# Nanobody design review: a Flavobacteriales outer membrane lipoprotein-sorting protein

Target, the outer membrane lipoprotein-sorting protein from Flavobacteriales: MRTILFLLILSSANFFAQNLLNPKNSGINPKLIKNETSEAVWYAEKADTKIEIGTIITEIKKLNQSDLLIRTTVKMKQAPDAKWTDSTLVKISDFEPIYHSSYNVNRDMVLRSGKDKVTGYYLDKKSQKKEIIEIPATNYFDSSSYAMLIRYLPLKENYTAEISIFDYNPKSEKKGIMKAYILDTQKAEYNGKPVWMVKTNDDISNRSATTTYYIDTITRKIEKQDMDMAGRRMSLETIR

Starting nanobody, numbered sequentially along the chain: EVQLVESGGGLVQAGGSLRLSCVASGISISDNPLAWYRQPPGNERDWVATIFIDLDLYADSVKGRFTVSRDNAKNTLYLQMNSLEPEDTATYYCWDIMDIIWGQGTLVTVSS

Computed backbone of the complex, before any changes:
């Protein structure tokens, strides 16, 4: 009687520890992280036609021995001077989030990751309405760091994961902790390079949008992202 | 059949206003990046405005006078045009960036 109950408790503990990645158990390899700046072209795609939407410049920078900055700047083809910049600060060792700012001409958002909650604000610049953010949250990655996180996971053939993420959208019913999913990981070749093809979806899209990352097996740089949103496709193609 | 159909064009005096509509059928354009372009007589198509997720962008020539918006429930993109000038005379097209589909256009004529 007592032995059976003990085994049930132990099984439950092991199940939780193995199923959901967070900074305490992610298994990232920080030695893969190097300073870099990359540029990708952002396309809408249908059949053999590609339409350039803009370019995305990503900077990864170790600010010191513990803190990593991920900065993304979007330049829209039709309005290249319009501001669109995200800055995400995480711990190098485990990708624990510290800070996230997201600025464009229509809105500003700031998130600060505390011990037991995320605080910050969302400013709608058209209405001048400011929402104060205060959401209980523990053991998560910032959703904006997700693409970089994947680069540093222990990727192998058939690697899968459920990943705890935090996301905030004032127009969404879903705010705070949710999940992203690595559905499949396979070796492939892209432009003569061996890559990991990592297929994902997430709760942000209600698992309706799929992103496939093409990650150089050696440098762990993202060479391409393919996004499929119910048959509508976008891609990011790295050019430098 | 998938279509984008613009309406609301016509003749208007300078200083007037018009509201253009672009209704999609056969597809949902909810939350898609959508744009307005215009083609003045004898000229190339010029970008007017883009509505993207949480971002609205405008050509310098229309900032402050034109407003792009959408109604997802009606599957419709709008262009509110105020303080119209003769230089705004053009055929106006809606463009669904993701589906790579143009509408047929609606003519706006602004008289002095």
């Amino acid at each position: 009687m007592r032995t059976i109950l003990f085994l049930l408790i132990l099984s439950s503990a092991n199940f939780f520890a193995q199923n959901l990645l967070n900074p305490k158990n992610s298994g990232i390899n920080p030695k893969l992280i190097k300073n870099e700046t990359s540029e990708a072209v952002w396309y809408a795609e249908k059949a053999d036609t590609k339409i350039e939407i803009g370019t995305i410049i990503t900077e990864i920078k170790k600010l010191n021995q513990s803190d990593l900055l991920i900065r993304t700047t979007v330049k829209m083809k039709q309005a290249p001077d319009a501001k669109w910049t995200d800055s995400t600060l995480v711990k190098i060792s485990d990708f624990e989030p510290i800070y996230h700012s997201s600025y464009n001409v229509n809105r500003d958002m700031v998130l600060r990751s505390g011990k037991d909650k995320v605080t910050g604000y969302y400013l709608d610049k058209k209405s001048q309405k400011k929402e104060i953010i205060e959401i209980p949250a523990t053991n998560y990655f910032d959703s904006s760091s997700y693409a970089m996180l994947i680069r540093y996971l222990p990727l192998k053939e058939n690697y899968t994961a459920e990943i705890s993420i935090f996301d905030y959208n004032p127009k969404s019913e879903k705010k705070g902790i949710m999940k992203a999913y690595i559905l499949d990981t396979q070796k492939a070749e892209y432009n003569g390079k061996p890559v990991w093809m990592v297929k994902t979806n997430d709760d942000i899209s209600n698992r309706s949008a799929t992103t496939t990352y093409y990650i150089d097996t050696i440098t762990r740089k993202i060479e391409k992202q393919d996004m499929d949103m119910a048959g509508r496709r976008m891609s990011l193609e790295t050019i430098r | 059949e998938v279509q984008l159909v613009e309406s609301g064009g016509g003749l208007v005096q300078a200083g007037g206003s018009l509201r253009l509509s672009c209704v999609a059928s056969g597809i949902s354009i909810s939350d898609n990046p959508l744009a307005w372009y215009r083609q003045p007589p004898g000229n190339e198509r010029d970008w007017v405005a883009t509505i993207f997720i949480d971002l609205d962008l405008y050509a310098d020539s229309v900032k402050g006078r034109f407003t792009v918006s959408r109604d997802n429930a009606k599957n419709t993109l709008y262009l509110q045009m105020n303080s119209l000038e003769p230089e705004d005379t053009a055929t106006y097209y809606c463009w669904d960036i993701m589906d790579i589909i143009w509408g047929q256009g609606t003519l706006v004529t602004v008289s002095s």

All structures and outcomes described here were predicted by computation, and none was measured.

## CDR2 and CDR3 contacts

D56E sent computed binding far below that of the starting design, which served as the template. Binder Asp56, in CDR2, had formed a salt bridge with target Lys126, whereas the variant could not be placed reliably on the target. Glutamate keeps the charge but adds a methylene, so side-chain length probably mattered.

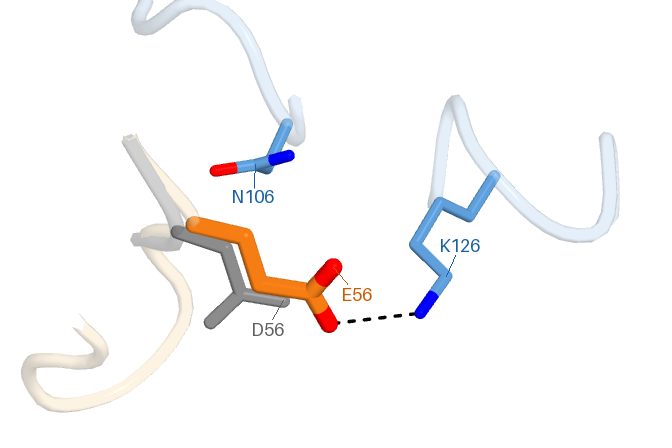
D56E beside target Asn106 and Lys126, with the old side chain in gray, the new one in orange and target residues in blue. Only one of the repeated predictions is pictured each time, with dashes for its possible hydrogen bonds; the text follows the consensus of the predictions, so the two can differ.

With N32Y/L57F/D99K, computed binding also fell steeply. In the template, binder Asn32 hydrogen-bonded to target Arg232, binder Asp99 formed a salt bridge with that arginine, and binder Leu57 rested against target Met76 and Ala79. Lysine could have repelled the arginine and either ring could have crowded its site, but no dependable complex emerged and the effects could not be separated.

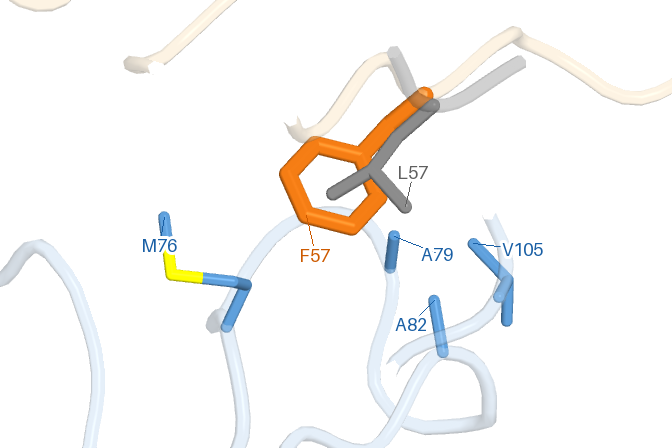
L57F with target Met76, Ala79, Ala82 and Val105.

I97A, in CDR3, caused a large drop in computed binding. Binder Ile97 had lain against target Ile53, and the variant's binding mode was uncertain. Trimming the side chain to a methyl group presumably removed useful hydrophobic contact.

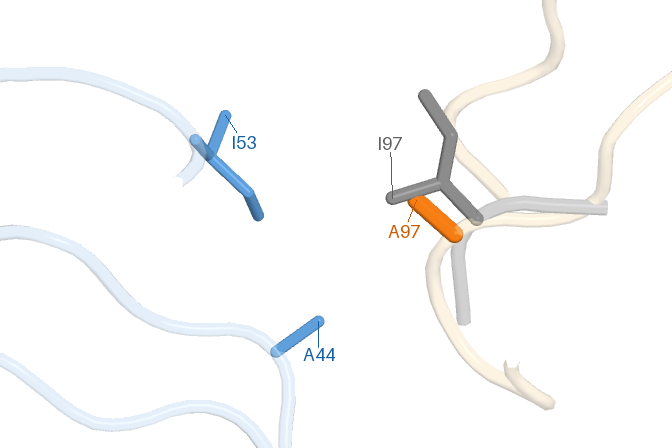
I97A near target Ala44 and Ile53.

Computed binding went down with D54E, in CDR2. Binder Glu54 kept the salt bridge to target Arg107 and the backbone hydrogen bond to Asn106, and added a hydrogen bond to target Tyr122. However, its packing against Arg107 disappeared, and neighboring binder Leu55 lost target Val105. The longer acid seemed to gain a polar contact at the expense of close fit.

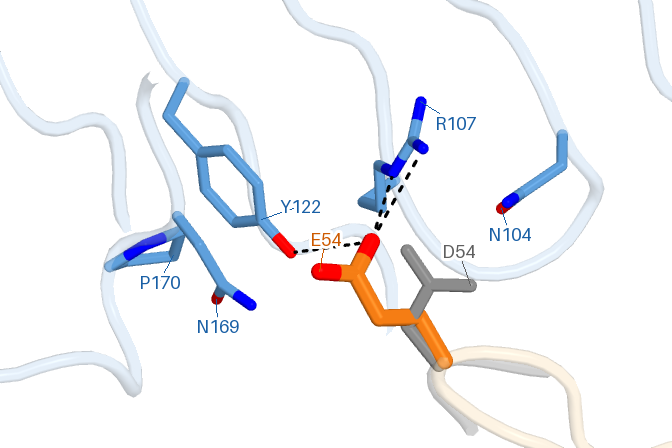
D54E among target Asn104, Arg107 and Tyr122.

## Around target Arg232 and the hydrophobic patch

I27W, in CDR1, lowered computed binding sharply. Binder Ile27 had only grazed target Arg232, so lost contact hardly explained the result. The bulky indole may have disturbed the loop, although the variant gave no reliable structure to confirm this.

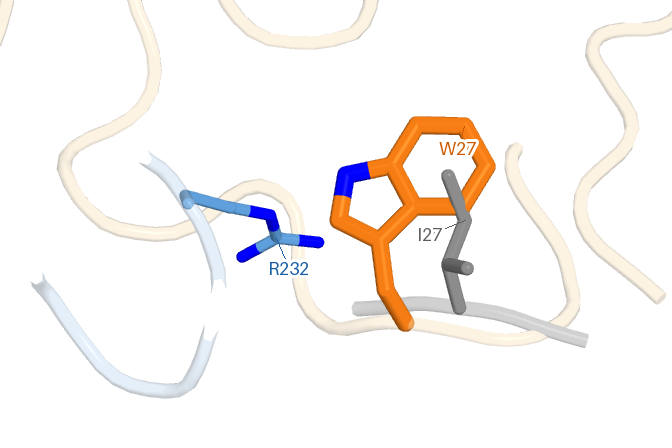
I27W near target Arg232, with the variant overlaid on the template's pose.

F52V/M98Q/I101Q took computed binding far down. Binder Phe52 had contacted target Trp42, binder Met98 had lain along target Arg232, Arg233 and Met234, and binder Ile101 had just brushed target Lys46. The variant had no well-defined placement. All three mutations reduced nonpolar surface, a plausible shared cause.

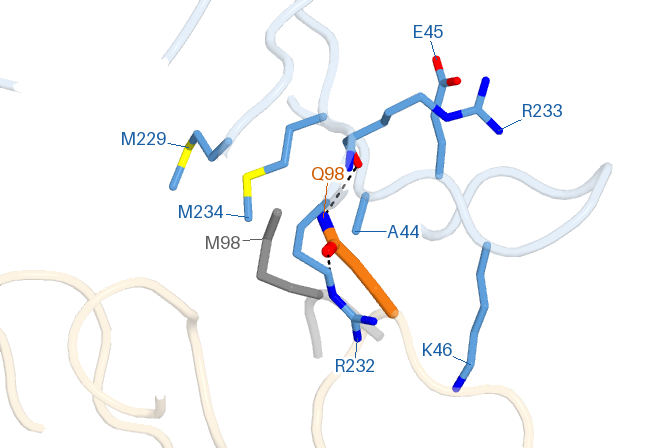
M98Q with target Met229, Arg232, Arg233 and Met234.

A steep fall in computed binding followed N32E/F52L/L57N. These mutations altered the binder's hydrogen-bond partner for target Arg232 and its packing partners for target Trp42, Met76 and Ala79. With the new contacts unresolved, this variant alone could not show which change mattered.

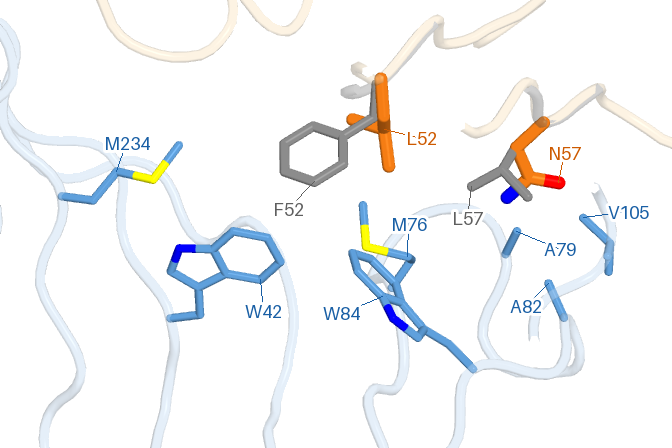
L57N and F52L superimposed on the template's pose, near target Trp42, Met76, Ala79 and Trp84.

D99Q on its own brought computed binding down. Binder Gln99 preserved the backbone hydrogen bond to target Lys46 but lost both the salt bridge and the packing with target Arg232. This suggested that the arginine favored a negatively charged partner, which a neutral amide could not replace.

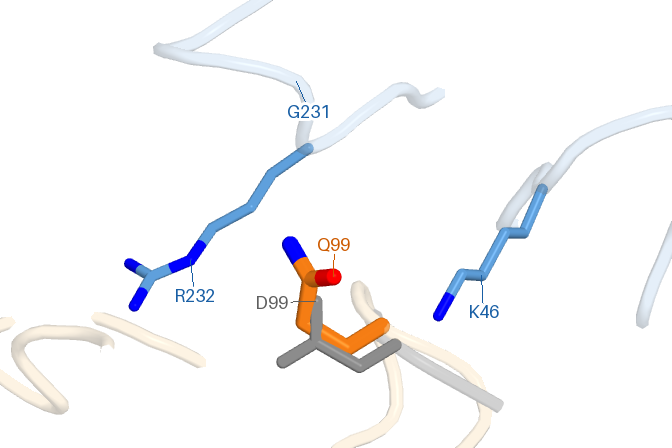
D99Q with target Lys46, Gly231 and Arg232.

L57N alone drove computed binding far down. Binder Leu57 had covered target Met76 and Ala79, nonpolar side chains that offer an amide little, and no credible arrangement was found with asparagine. This mutation could therefore have been enough to explain the loss with N32E/F52L/L57N.

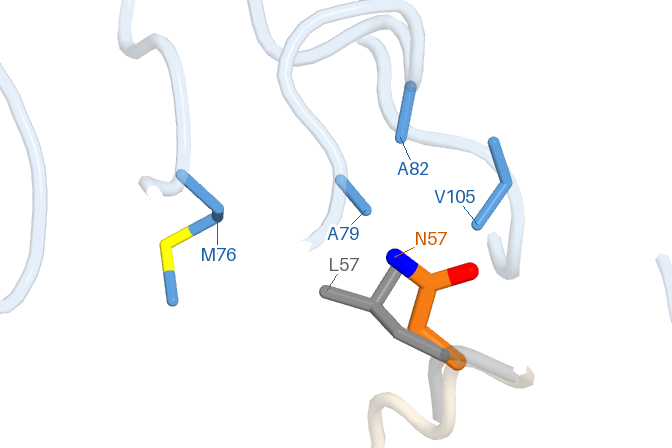
L57N laid over the template's pose, beside target Met76, Ala79, Ala82 and Val105.

Computed binding dropped heavily with L57M too. Methionine retained the hydrophobic character facing target Met76 and Ala79, yet the complex was again poorly defined. The site apparently depended on leucine's branched shape as well as its nonpolar surface.

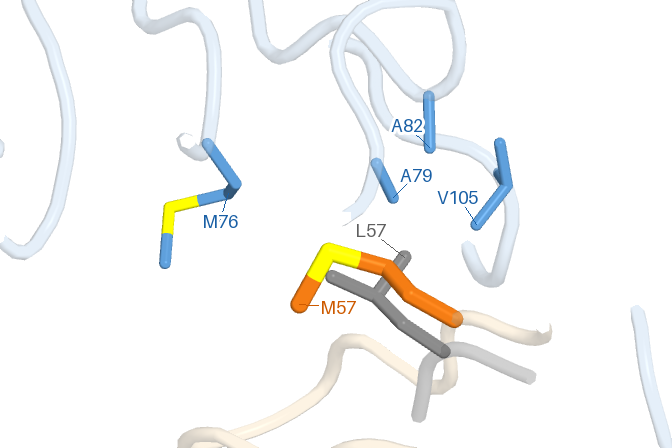
L57M facing target Met76, Ala79, Ala82 and Val105.

## Across the CDR loops

D54R/D99E/I100D produced a large decline in computed binding. Binder Asp54 and Asp99 had paired with target Arg107 and Arg232, respectively, while binder Ile100 had nestled against target Glu45, Lys46, Thr49 and Ile51. The variant could not be positioned with confidence. Like charges may have clashed, binder Arg54 with Arg107 and binder Asp100 with Glu45, but neither mutation was tested alone.

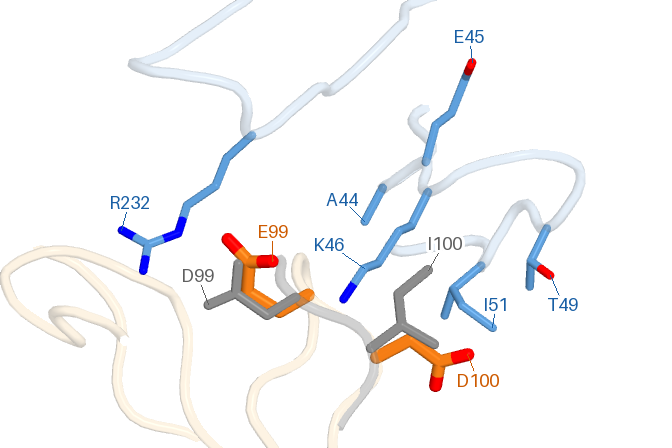
I100D and D99E overlaid on the template's pose, with target Glu45, Lys46, Ile51 and Arg232.

D31Y, in CDR1, raised computed binding, and this variant became the template. Neither aspartate nor tyrosine made a persistent target contact at this position, so direct contacts did not explain the gain. An effect on loop conformation or overall charge was possible.

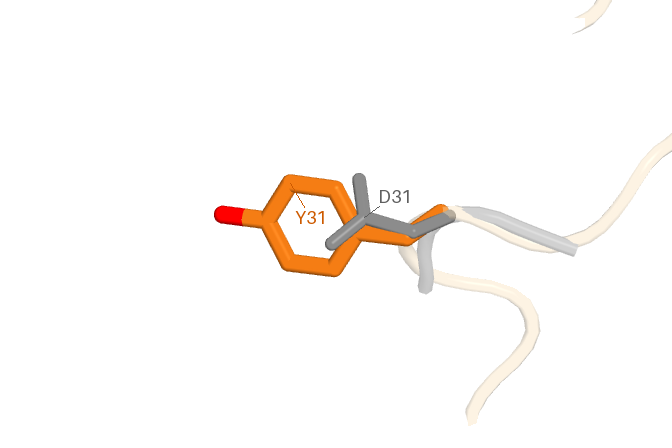
D31Y, with no target residue near enough to be drawn.

Against the Tyr31 template, D54E/M98F/D99Q lowered computed binding. Binder Glu54 formed its salt bridge with target Lys171 instead of Arg107, and binder Phe98 exchanged target Arg233 for Ala44 while keeping Arg232 and Met234. Binder Gln99 added a hydrogen bond to target Lys46 but let go of Arg232, which also lost its backbone hydrogen bond with binder Ser28. Elsewhere, binder Phe52 moved from target Met76 to Trp84, and binder Trp95 and Ile97 gained packing. Those additions seemingly did not offset leaving both arginines without their acidic partners.

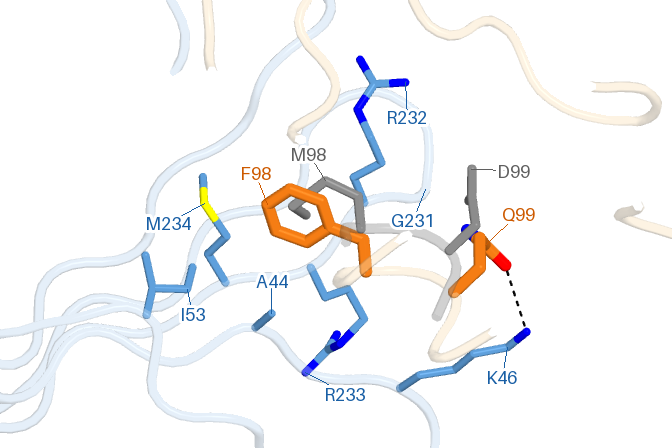
M98F and D99Q with target Ala44, Lys46, Arg232 and Met234.

I97A, repeated on the Tyr31 template, again sent computed binding far down. Here binder Ile97 had made only glancing contact with target Ala44 and Ile53, yet the variant had no dependable binding mode. Such light contacts poorly explained the loss, so the isoleucine may also have supported the shape of CDR3.

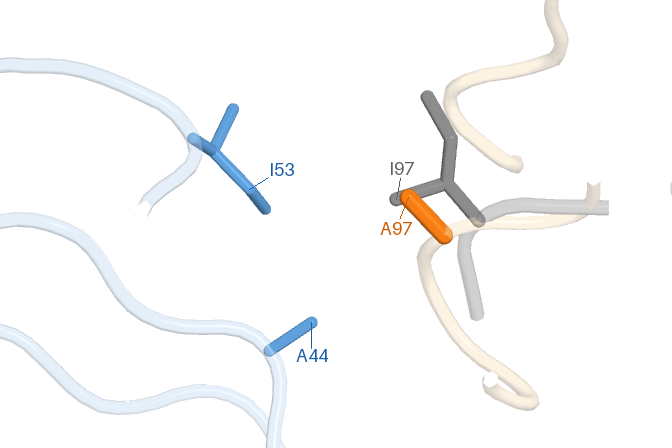
I97A alongside target Ala44 and Ile53.

Computed binding declined with D54E/D56E/D99Q. Binder Glu54 only skimmed target Arg107, and binder Gln99 hydrogen-bonded to target Lys46 without engaging Arg232. Binder Phe52 and Leu55 lost their packing against target Met76 and Val105, respectively. Binder Glu56 did retain the salt bridge to target Lys126, so the longer acid could reach its partner in this setting. The missing arginine salt bridges and looser CDR2 packing were plausible causes.

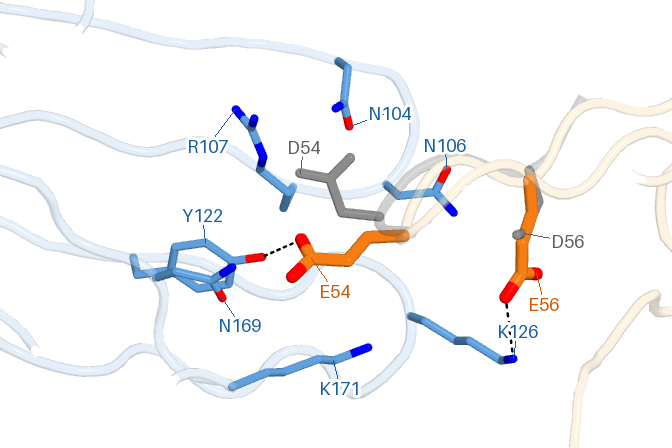
D54E and D56E among target Asn106, Arg107, Lys126 and Lys171.

With N32D/M98F/D99Q, computed binding went up, and all three mutations were kept alongside Tyr31. Where binder Asn32 had hydrogen-bonded to target Arg232, Asp32 packed against it and formed a salt bridge. Binder Gln99 gave up its own salt bridge but stayed against the arginine and kept the backbone hydrogen bond to target Lys46. Binder Phe98 left target Arg233, retained Arg232 and Met234, and reached Trp42, Ile53 and Met229. Binder Phe52, Trp95 and Ile100 gained packing with target Trp84, Ile51 and Ala44, respectively.

The same M98F/D99Q pair had accompanied a loss when combined with D54E. A reasonable inference was that binder Asp32 took over the pairing with target Arg232 while binder Asp54 held target Arg107, although no variant isolated N32D or M98F.

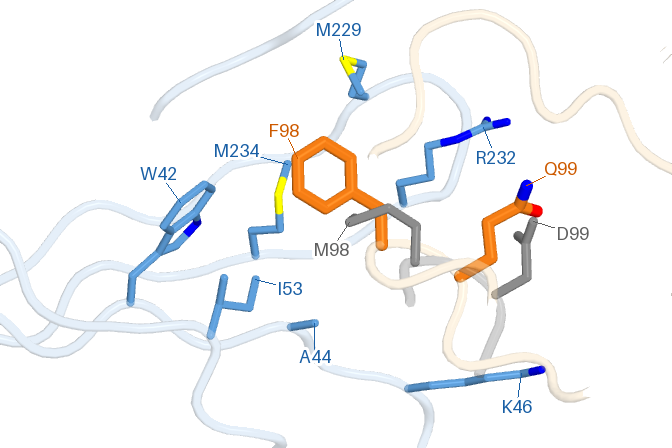
M98F and D99Q with target Trp42, Lys46, Ile53, Met229, Arg232 and Met234.

## The interface as a whole

The best design carried D31Y/N32D/M98F/D99Q. Its computed binding was far above that of the starting nanobody, and its interface was predicted with confidence.

Final sequence: EVQLVESGGGLVQAGGSLRLSCVASGISISYDPLAWYRQPPGNERDWVATIFIDLDLYADSVKGRFTVSRDNAKNTLYLQMNSLEPEDTATYYCWDIFQIIWGQGTLVTVSS

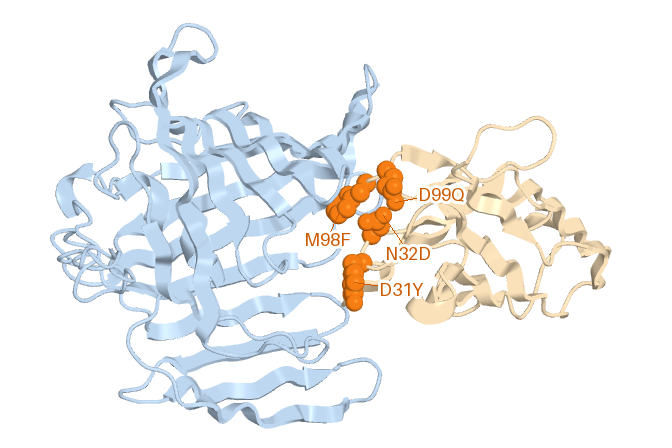
The whole final complex, with the target in pale blue, the binder in pale orange and side chains that differ from the start as orange spheres.

The predictions favored a binder that met the target's basic residues with short acids: Asp54 for target Arg107, Asp56 for target Lys126, and an aspartate for target Arg232. The best design supplied that aspartate from position 32, and neutral Gln99 was part of a gain only in its company. Tyrosine was preferred to aspartate at binder position 31, for reasons the contacts left open.

They also favored closely fitted hydrophobic side chains. In CDR2, Phe52, Leu55 and Leu57 covered target Met76, Ala79, Trp84 and Val105, with framework Trp47 against target Gln78 and Ala79. In CDR3, Trp95, Ile97, Phe98 and Ile100 covered the target strands bearing Trp42, Ile51, Ile53 and Met234.

The changes to avoid, as modelled, were replacing binder Leu57 even with methionine, shrinking Ile97, placing tryptophan at position 27, lengthening the CDR2 acids, and leaving target Arg107 or Arg232 without an acidic partner.